# Nanobody variants against acylphosphatase

Target, acylphosphatase: MGLKQVQIFVRGRVQGVFFRASTQRESRRLGLSGWVRNRPDGGVEILAEGEEDQLKELASWAHRGPSAARVERVDVRWRSFSGDYFDFRIVE

Starting nanobody, numbered sequentially along the chain: DVQLVESGGGLVQPGGSLRLSCAASGFTFRINKMGWFRQAPGKEREFIGAIYWRSGWTFYAVSEKGRFTISRDNSKNTLYLQMNSLRPEDTAVYYCAAYVLNLSTGKYKVYWGQGTLVTVSS

Modelled complex:
């Protein structure tokens, strides 16, 4: 229904397995905006915003990830919509 | 395919106003949001603001000082940028962008216009 923002932290064997590229592809497929990055601790961080139902679908996808990934934990934090992002980008 | 065509650019004196338009056309698409960017000579492209197409909810870059207003006309698939109190520093090529669902493929993609030049000078 409404516009929301979600911050997603993904842990496991998730770097070097095309997680960021796959997140960008999935987010764009869902019409979401924001970014994805690798963290220094070995995890992947996603910040996404858009329609709540589509954000839930992205979070569900993040529990699986791309086929080469081994996702062990996903932490999801819901936040207010910011309006700061036009598209979905891979960042450093 | 979606095509974006900007218009309304030109030469304007400092303190003046200008209204840019961007018409979206094509087949089998649904606009999620449209926005304006600009690129001054020698600088990176800068986000100005955007509007979610269905709701009309607008948002602007943090640096935006309130001189520009974004609006749209759903029936014409046209985005507008009203620029007031123009300064020489606003001289740039202004780009329209759209985040669009292609109904044939089910995928979202960002489309860009060719740009329209705005020159603010005496």
């Amino acid at each position: 229904m409404g516009l929301k923002q979600v911050q997603i932290f993904v842990r496991g064997r998730v770097q070097g397995v095309f997680f960021r590229a796959s997140t960008q592809r999935e987010s764009r497929r869902l019409g979401l905006s924001g970014w994805v990055r690798n963290r220094p601790d070995g995890g992947v961080e996603i910040l996404a915003e858009g329609e709540e139902d589509q954000l839930k679908e992205l979070a569900s996808w993040a529990h699986r990830g791309p086929s080469a990934a081994r996702v062990e934990r996903v932490d999801v934090r819901w936040r207010s919509f910011s309006g700061d992002y036009f598209d979905f980008r891979i960042v450093e | 395919d979606v095509q974006l065509v900007e218009s309304g650019g030109g030469l304007v004196q400092p303190g003046g106003s200008l209204r840019l338009s961007c018409a979206a056309s094509g087949f089998t698409f649904r606009i999620n949001k449209m926005g304006w960017f600009r690129q001054a000579p020698g600088k990176e492209r800068e986000f100005i603001g955007a509007i979610y197409w269905r709701s009309g909810w607008t948002f602007y870059a943090v640096s935006e000082k309130g001189r520009f207003t974004i609006s749209r006309d759903n029936s014409k698939n046209t985005l507008y940028l009203q620029m007031n109190s123009l300064r020489p520093e606003d001289t740039a090529v202004y780009y329209c962008a759209a985040y669009v669902l292609n109904l044939s493929t089910g995928k979202y993609k960002v489309y860009w216009g060719q740009g329209t030049l705005v020159t603010v000078s005496s």

Every structure and every effect on binding described here is a computed estimate, not a measurement.

## Around target Phe86 and Phe81

Step 1. Is editing the binder's CDR1 residue Met34 to Tyr an upgrade or a downgrade?

Result: Neither; a predicted sideways move. Both side chains only graze target Phe86, so the ring seems to add little. The starting design remains the reference, the best design so far, on which each edit is made.

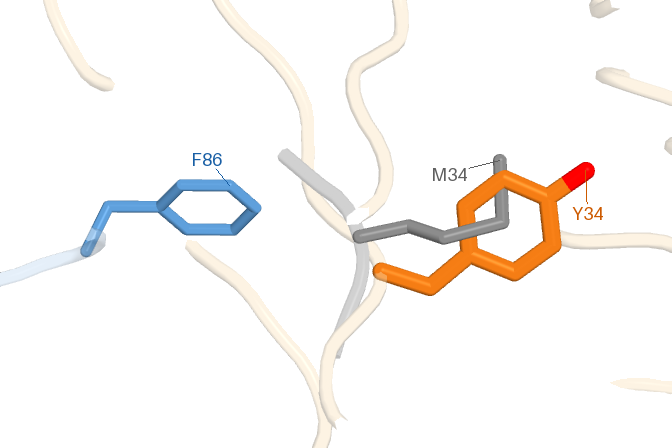
Met34 to Tyr beside target Phe86, with the old side chain gray, the new one orange and target residues blue. Each close-up shows one of several predicted models, with close polar atoms joined by dashes; the description keeps to bonds found in a majority of the models.

Step 2. Would Trp57 to Ile, in CDR2, make a stronger or weaker binder?

Result: Neither; predicted binding is comparable, and the reference stays. Tryptophan rests against target Phe81, whereas isoleucine meets target Leu3. One hydrophobic contact apparently substitutes for another.

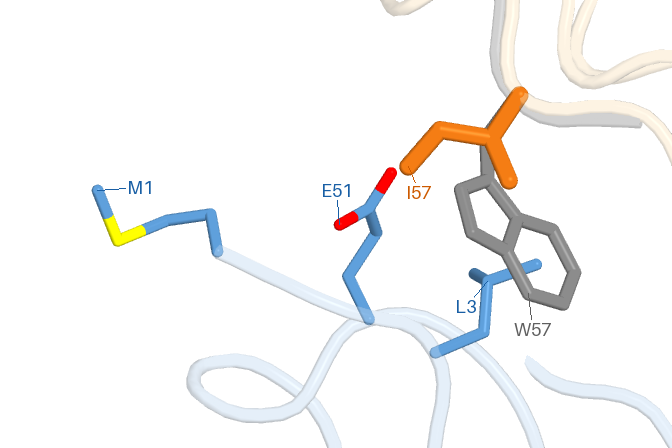
Trp57 to Ile near target Met1, Leu3 and Glu51, with the old binder overlaid on the new pose.

Step 3. Should Tyr99 to Phe, in CDR3, leave binding intact or change it?

Result: It is expected to leave binding intact, and the reference stays. Removing the hydroxyl costs a hydrogen bond to the backbone of target Leu32, but the ring still meets target Gly31 and Phe86 and adds Arg28. The hydroxyl appears dispensable.

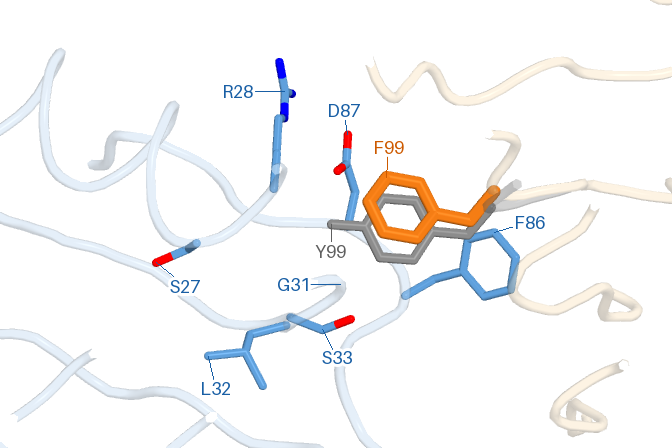
Tyr99 to Phe among target Arg28, Gly31, Leu32 and Phe86.

Step 4. Tighter or looser binding after Phe59 to Leu, in CDR2?

Result: Neither, as modelled, so the reference keeps Phe59. Both side chains lie against target Gly83, suggesting that this contact needs no aromatic ring.

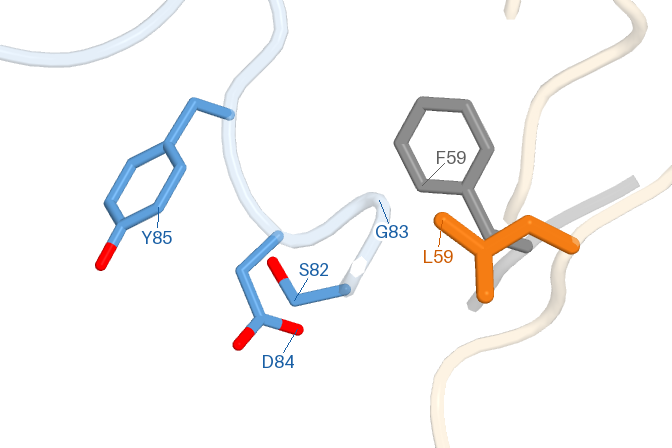
Phe59 to Leu near target Gly83, Asp84 and Tyr85.

## The target helix and the CDR2 edge

Step 5. If CDR3 carried Lys107 to Val, would binding suffer?

Result: No, predicted binding improves, and this variant becomes the reference. Lysine has no consistent partner, while valine nestles against Arg28 and Arg29 in the target helix. Binder Tyr108 also gains a hydrogen bond between its backbone and that of target Arg28. Removing a positive charge probably lets the loop approach these arginines.

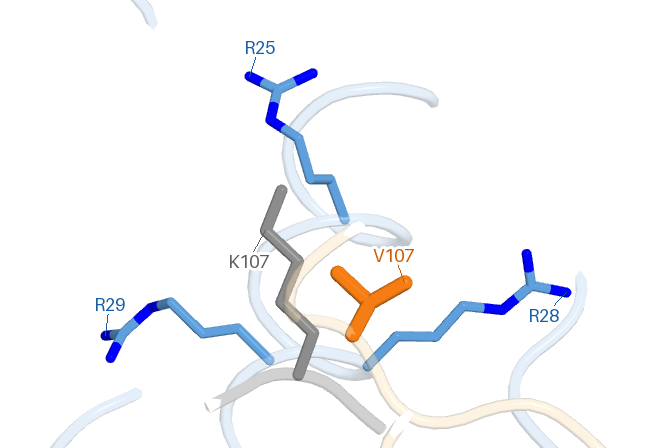
Lys107 to Val beside target Arg25, Arg28 and Arg29.

Step 6. Does Tyr99 to Met, in CDR3, improve, impair or maintain binding?

Result: It impairs predicted binding and is dropped. Methionine still touches target Gly31 and Phe86 but loses the Asp87 contact and the Leu32 hydrogen bond. The helix contacts gained in step 5 also disappear, so a rigid ring may help hold the loop in place.

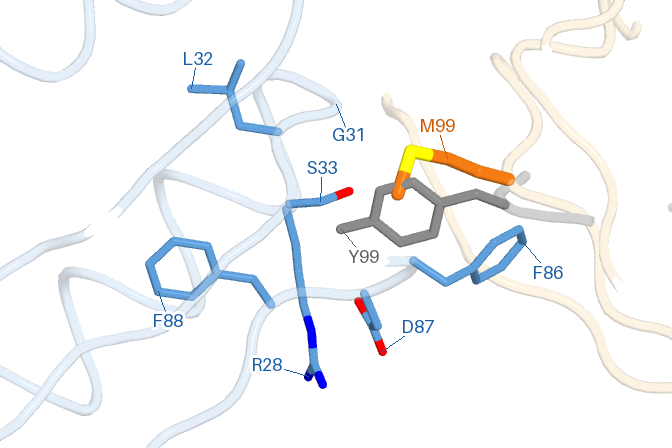
Tyr99 to Met among target Gly31, Leu32, Phe86 and Asp87.

Step 7. Is Trp57 to Ser, in CDR2, an upgrade or a downgrade?

Result: A predicted upgrade, and the new reference. Tryptophan now leans on target Leu3, while serine makes no lasting contact. Elsewhere, binder Phe47 gains a contact with target Asp84. Since isoleucine was neutral, a small or polar side chain may let this edge settle, though the contacts explain little.

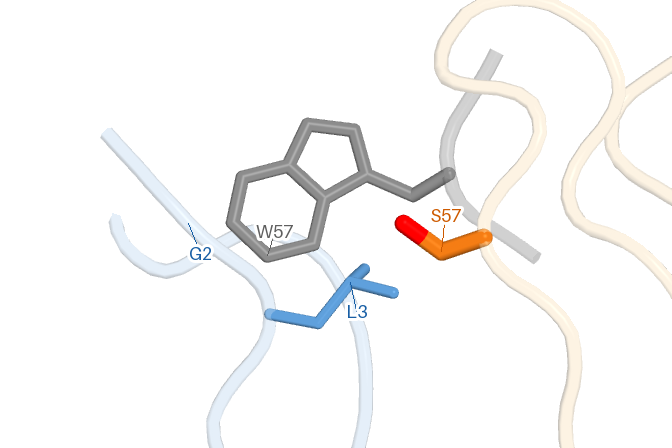
Trp57 to Ser near target Gly2 and Leu3.

## Along target Arg28 to Ser33

Step 8. Would Tyr99 to Gln, in CDR3, make a stronger or weaker binder?

Result: Weaker, by prediction, so Tyr99 stays. Glutamine reaches target Gly31 and Phe86 but forms no bond to Leu32. The hydrogen bonds from binder Lys33 to target Tyr85 and from binder Tyr108 to target Arg28 also go. Like methionine, it seems a poor substitute for a flat ring.

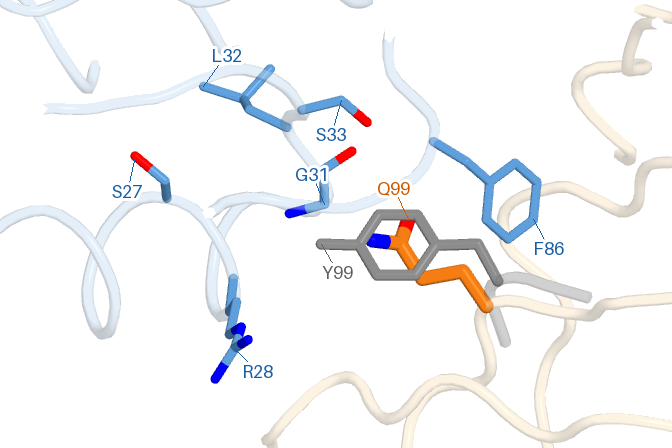
Tyr99 to Gln among target Gly31, Leu32 and Phe86.

Step 9. Should Lys33 to Gln, in CDR1, leave binding intact or change it?

Result: It changes predicted binding greatly for the worse, so Lys33 stays. Lysine lies against target Phe86 and hydrogen-bonds to target Ser33 and the backbones of Tyr85 and Phe86. The glutamine variant cannot be placed reliably on the target. A shorter, neutral side chain probably cannot sustain that network.

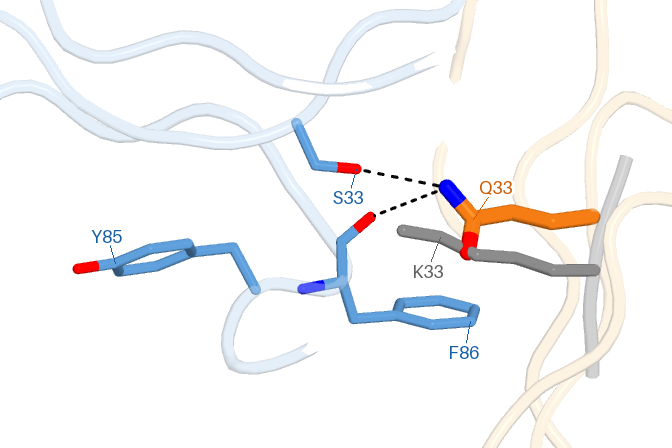
Lys33 to Gln near target Ser33, Tyr85 and Phe86.

Step 10. Tighter or looser binding after Tyr108 to Trp, in CDR3?

Result: Much looser, as computed, and the edit is dropped. Tyr108 touches target Leu30 and Gly31 and shares a backbone hydrogen bond with Arg28. Tryptophan instead lies along target Arg28 and Arg29 and bonds to the Arg29 backbone. Binder Lys33 and Tyr99 lose hydrogen bonds, suggesting that the larger ring disturbs the wider fit.

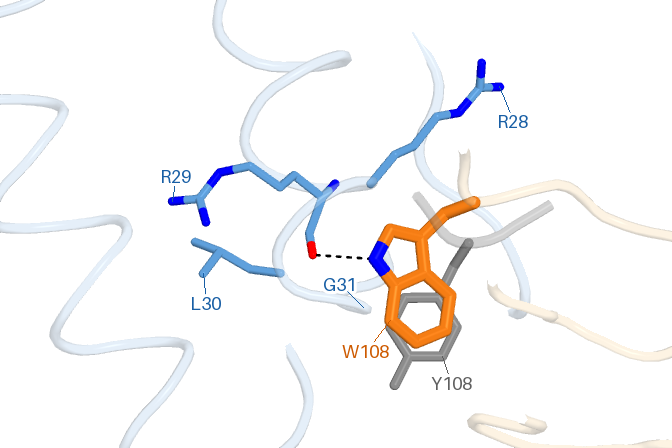
Tyr108 to Trp beside target Arg28, Arg29, Leu30 and Gly31.

## The pocket for target Phe86

Step 11. If CDR1 carried Gly35 to Ser, would binding suffer?

Result: Yes, predicted binding suffers badly, and the reference stands. Glycine only brushes target Phe86, and the serine variant yields no trustworthy bound arrangement. There may be no room here for even a small side chain.

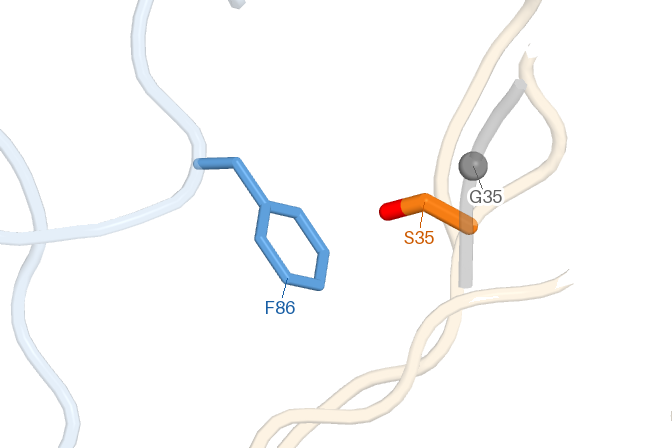
Gly35 to Ser beside target Phe86.

Step 12. Does Gly35 to Tyr, at the same binder position, improve, impair or maintain binding?

Result: It severely impairs modelled binding, so Gly35 stays. Tyrosine presses against target Phe86 and bonds to its backbone, but binder Lys33 loses its hold on target Tyr85 and Phe86. The new contacts seem to displace more valuable ones.

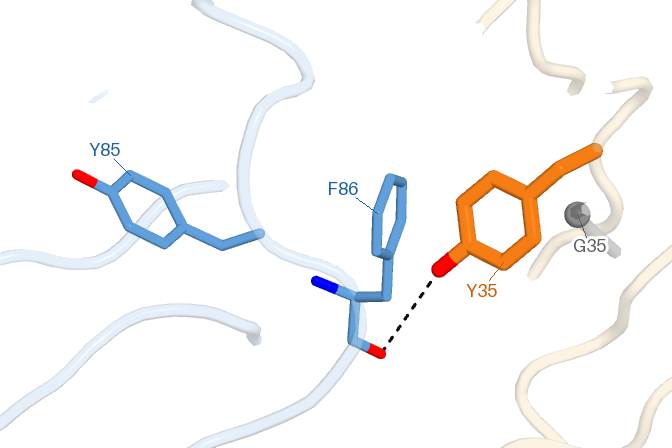
Gly35 to Tyr beside target Tyr85 and Phe86.

Step 13. Is Ala50 to Pro, in CDR2, an upgrade or a downgrade?

Result: A large predicted downgrade, which is not kept. Alanine's methyl group meets target Phe86, whereas proline meets target Phe81 and Gly83. The binder shifts and loses hydrogen bonds to target Arg28, Leu32 and Tyr85. Proline restricts the backbone and lacks an amide hydrogen, so it may distort the pocket.

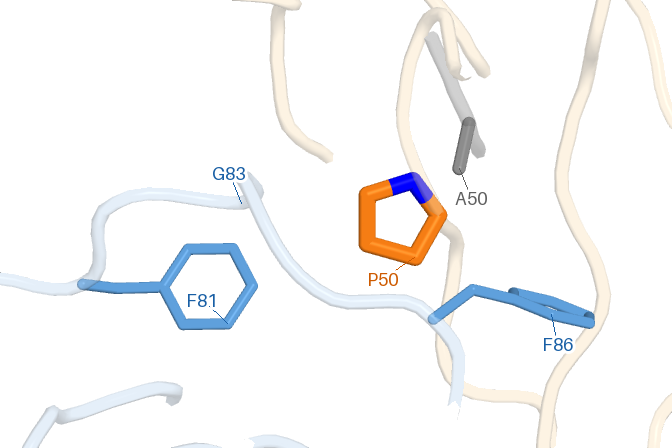
Ala50 to Pro near target Phe81, Gly83 and Phe86.

## The CDR3 and CDR1 surface

Step 14. Would Lys109 to Glu, in CDR3, make a stronger or weaker binder?

Result: Much stronger, by prediction, and this becomes the reference. Neither residue consistently touches the target, although binder Asn32 gains a bond to the backbone of target Gly31, and binder Tyr99 reaches target Asp87. Direct contacts do not explain the gain. The charge reversal may suit a loop facing an arginine-rich helix, or may steady the loop itself.

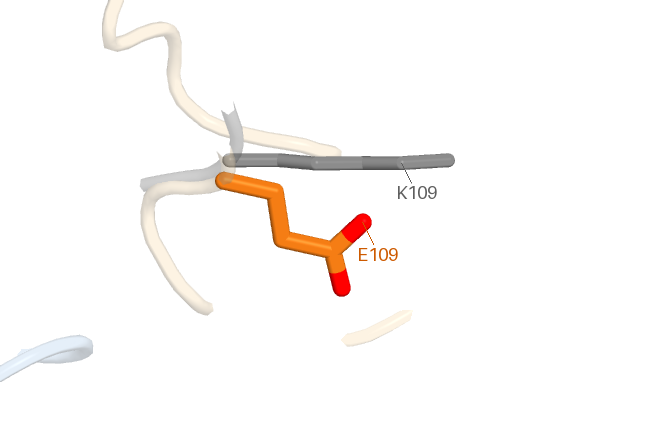
Lys109 to Glu, with no target residue near enough to draw.

Step 15. Should Tyr99 to Ile, in CDR3, leave binding intact or change it?

Result: Predicted binding changes sharply for the worse, so Tyr99 stays. Isoleucine retains target Phe86 and Asp87 but loses Gly31 and the Leu32 bond. Binder Asn32 and Lys33 also lose hydrogen bonds. A short, branched side chain apparently cannot span the surface that a ring covers.

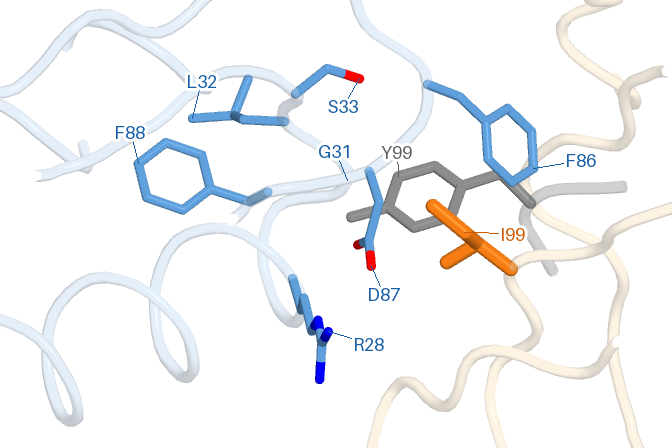
Tyr99 to Ile among target Gly31, Leu32, Phe86 and Asp87.

Step 16. Tighter or looser binding after Val107 to Lys, in CDR3?

Result: Far looser, as modelled, so Val107 stays. Valine now contacts target Arg25, Arg28 and Arg29, while lysine reaches only Arg28. This mirrors step 5 and again fits repulsion between like charges.

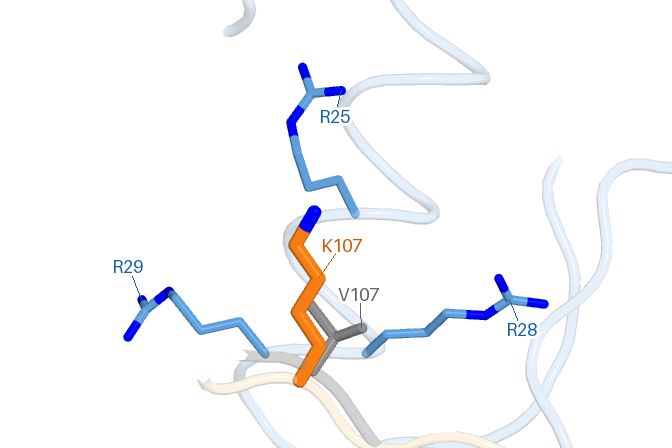
Val107 to Lys beside target Arg25, Arg28 and Arg29.

Step 17. If CDR1 carried Lys33 to Val, would binding suffer?

Result: Yes, it is predicted to suffer heavily, and Lys33 stays. Valine still touches target Phe86 but cannot make lysine's hydrogen bonds to target Ser33, Tyr85 and Phe86. Together with step 9, this suggests a need for lysine's reach and charged tip.

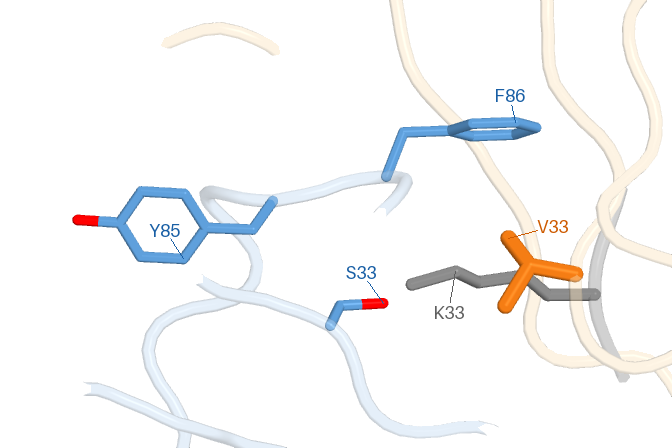
Lys33 to Val near target Ser33, Tyr85 and Phe86.

## The whole interface

The best design carries Trp57 to Ser, Lys107 to Val and Lys109 to Glu. It is predicted to bind far better than the start, and its interface is modelled with confidence.

Best design: DVQLVESGGGLVQPGGSLRLSCAASGFTFRINKMGWFRQAPGKEREFIGAIYWRSGSTFYAVSEKGRFTISRDNSKNTLYLQMNSLRPEDTAVYYCAAYVLNLSTGVYEVYWGQGTLVTVSS

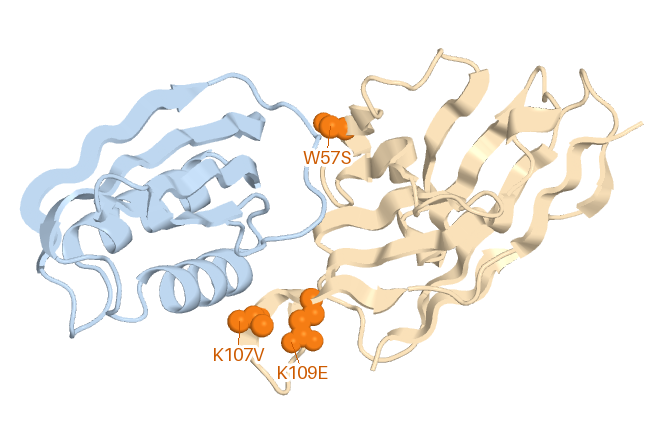
The final complex, with the target pale blue, the binder pale orange and the side chains that differ from the start as orange spheres.

The predictions favor a snug pocket around target Phe86, lined by binder Lys33, Phe37, Ala50, Ala97, Tyr99 and Val110. Binder position 33 favors lysine, which hydrogen-bonds to the target, and position 99 an aromatic ring, with or without its hydroxyl. Gly35 and Ala50 are best left alone, while positions 37, 97 and 110 are untested.

Toward the target helix, the predictions favor compact, nonpolar Val107, tyrosine at 108 and acidic Glu109 on the binder. Positions 34 and 59 tolerate the substitutions tried, and 57 does best with small, polar serine.

They argue against lysine at 107 or 109, a side chain at 35, proline at 50, tryptophan at 108, and giving up either Lys33 or the ring at 99.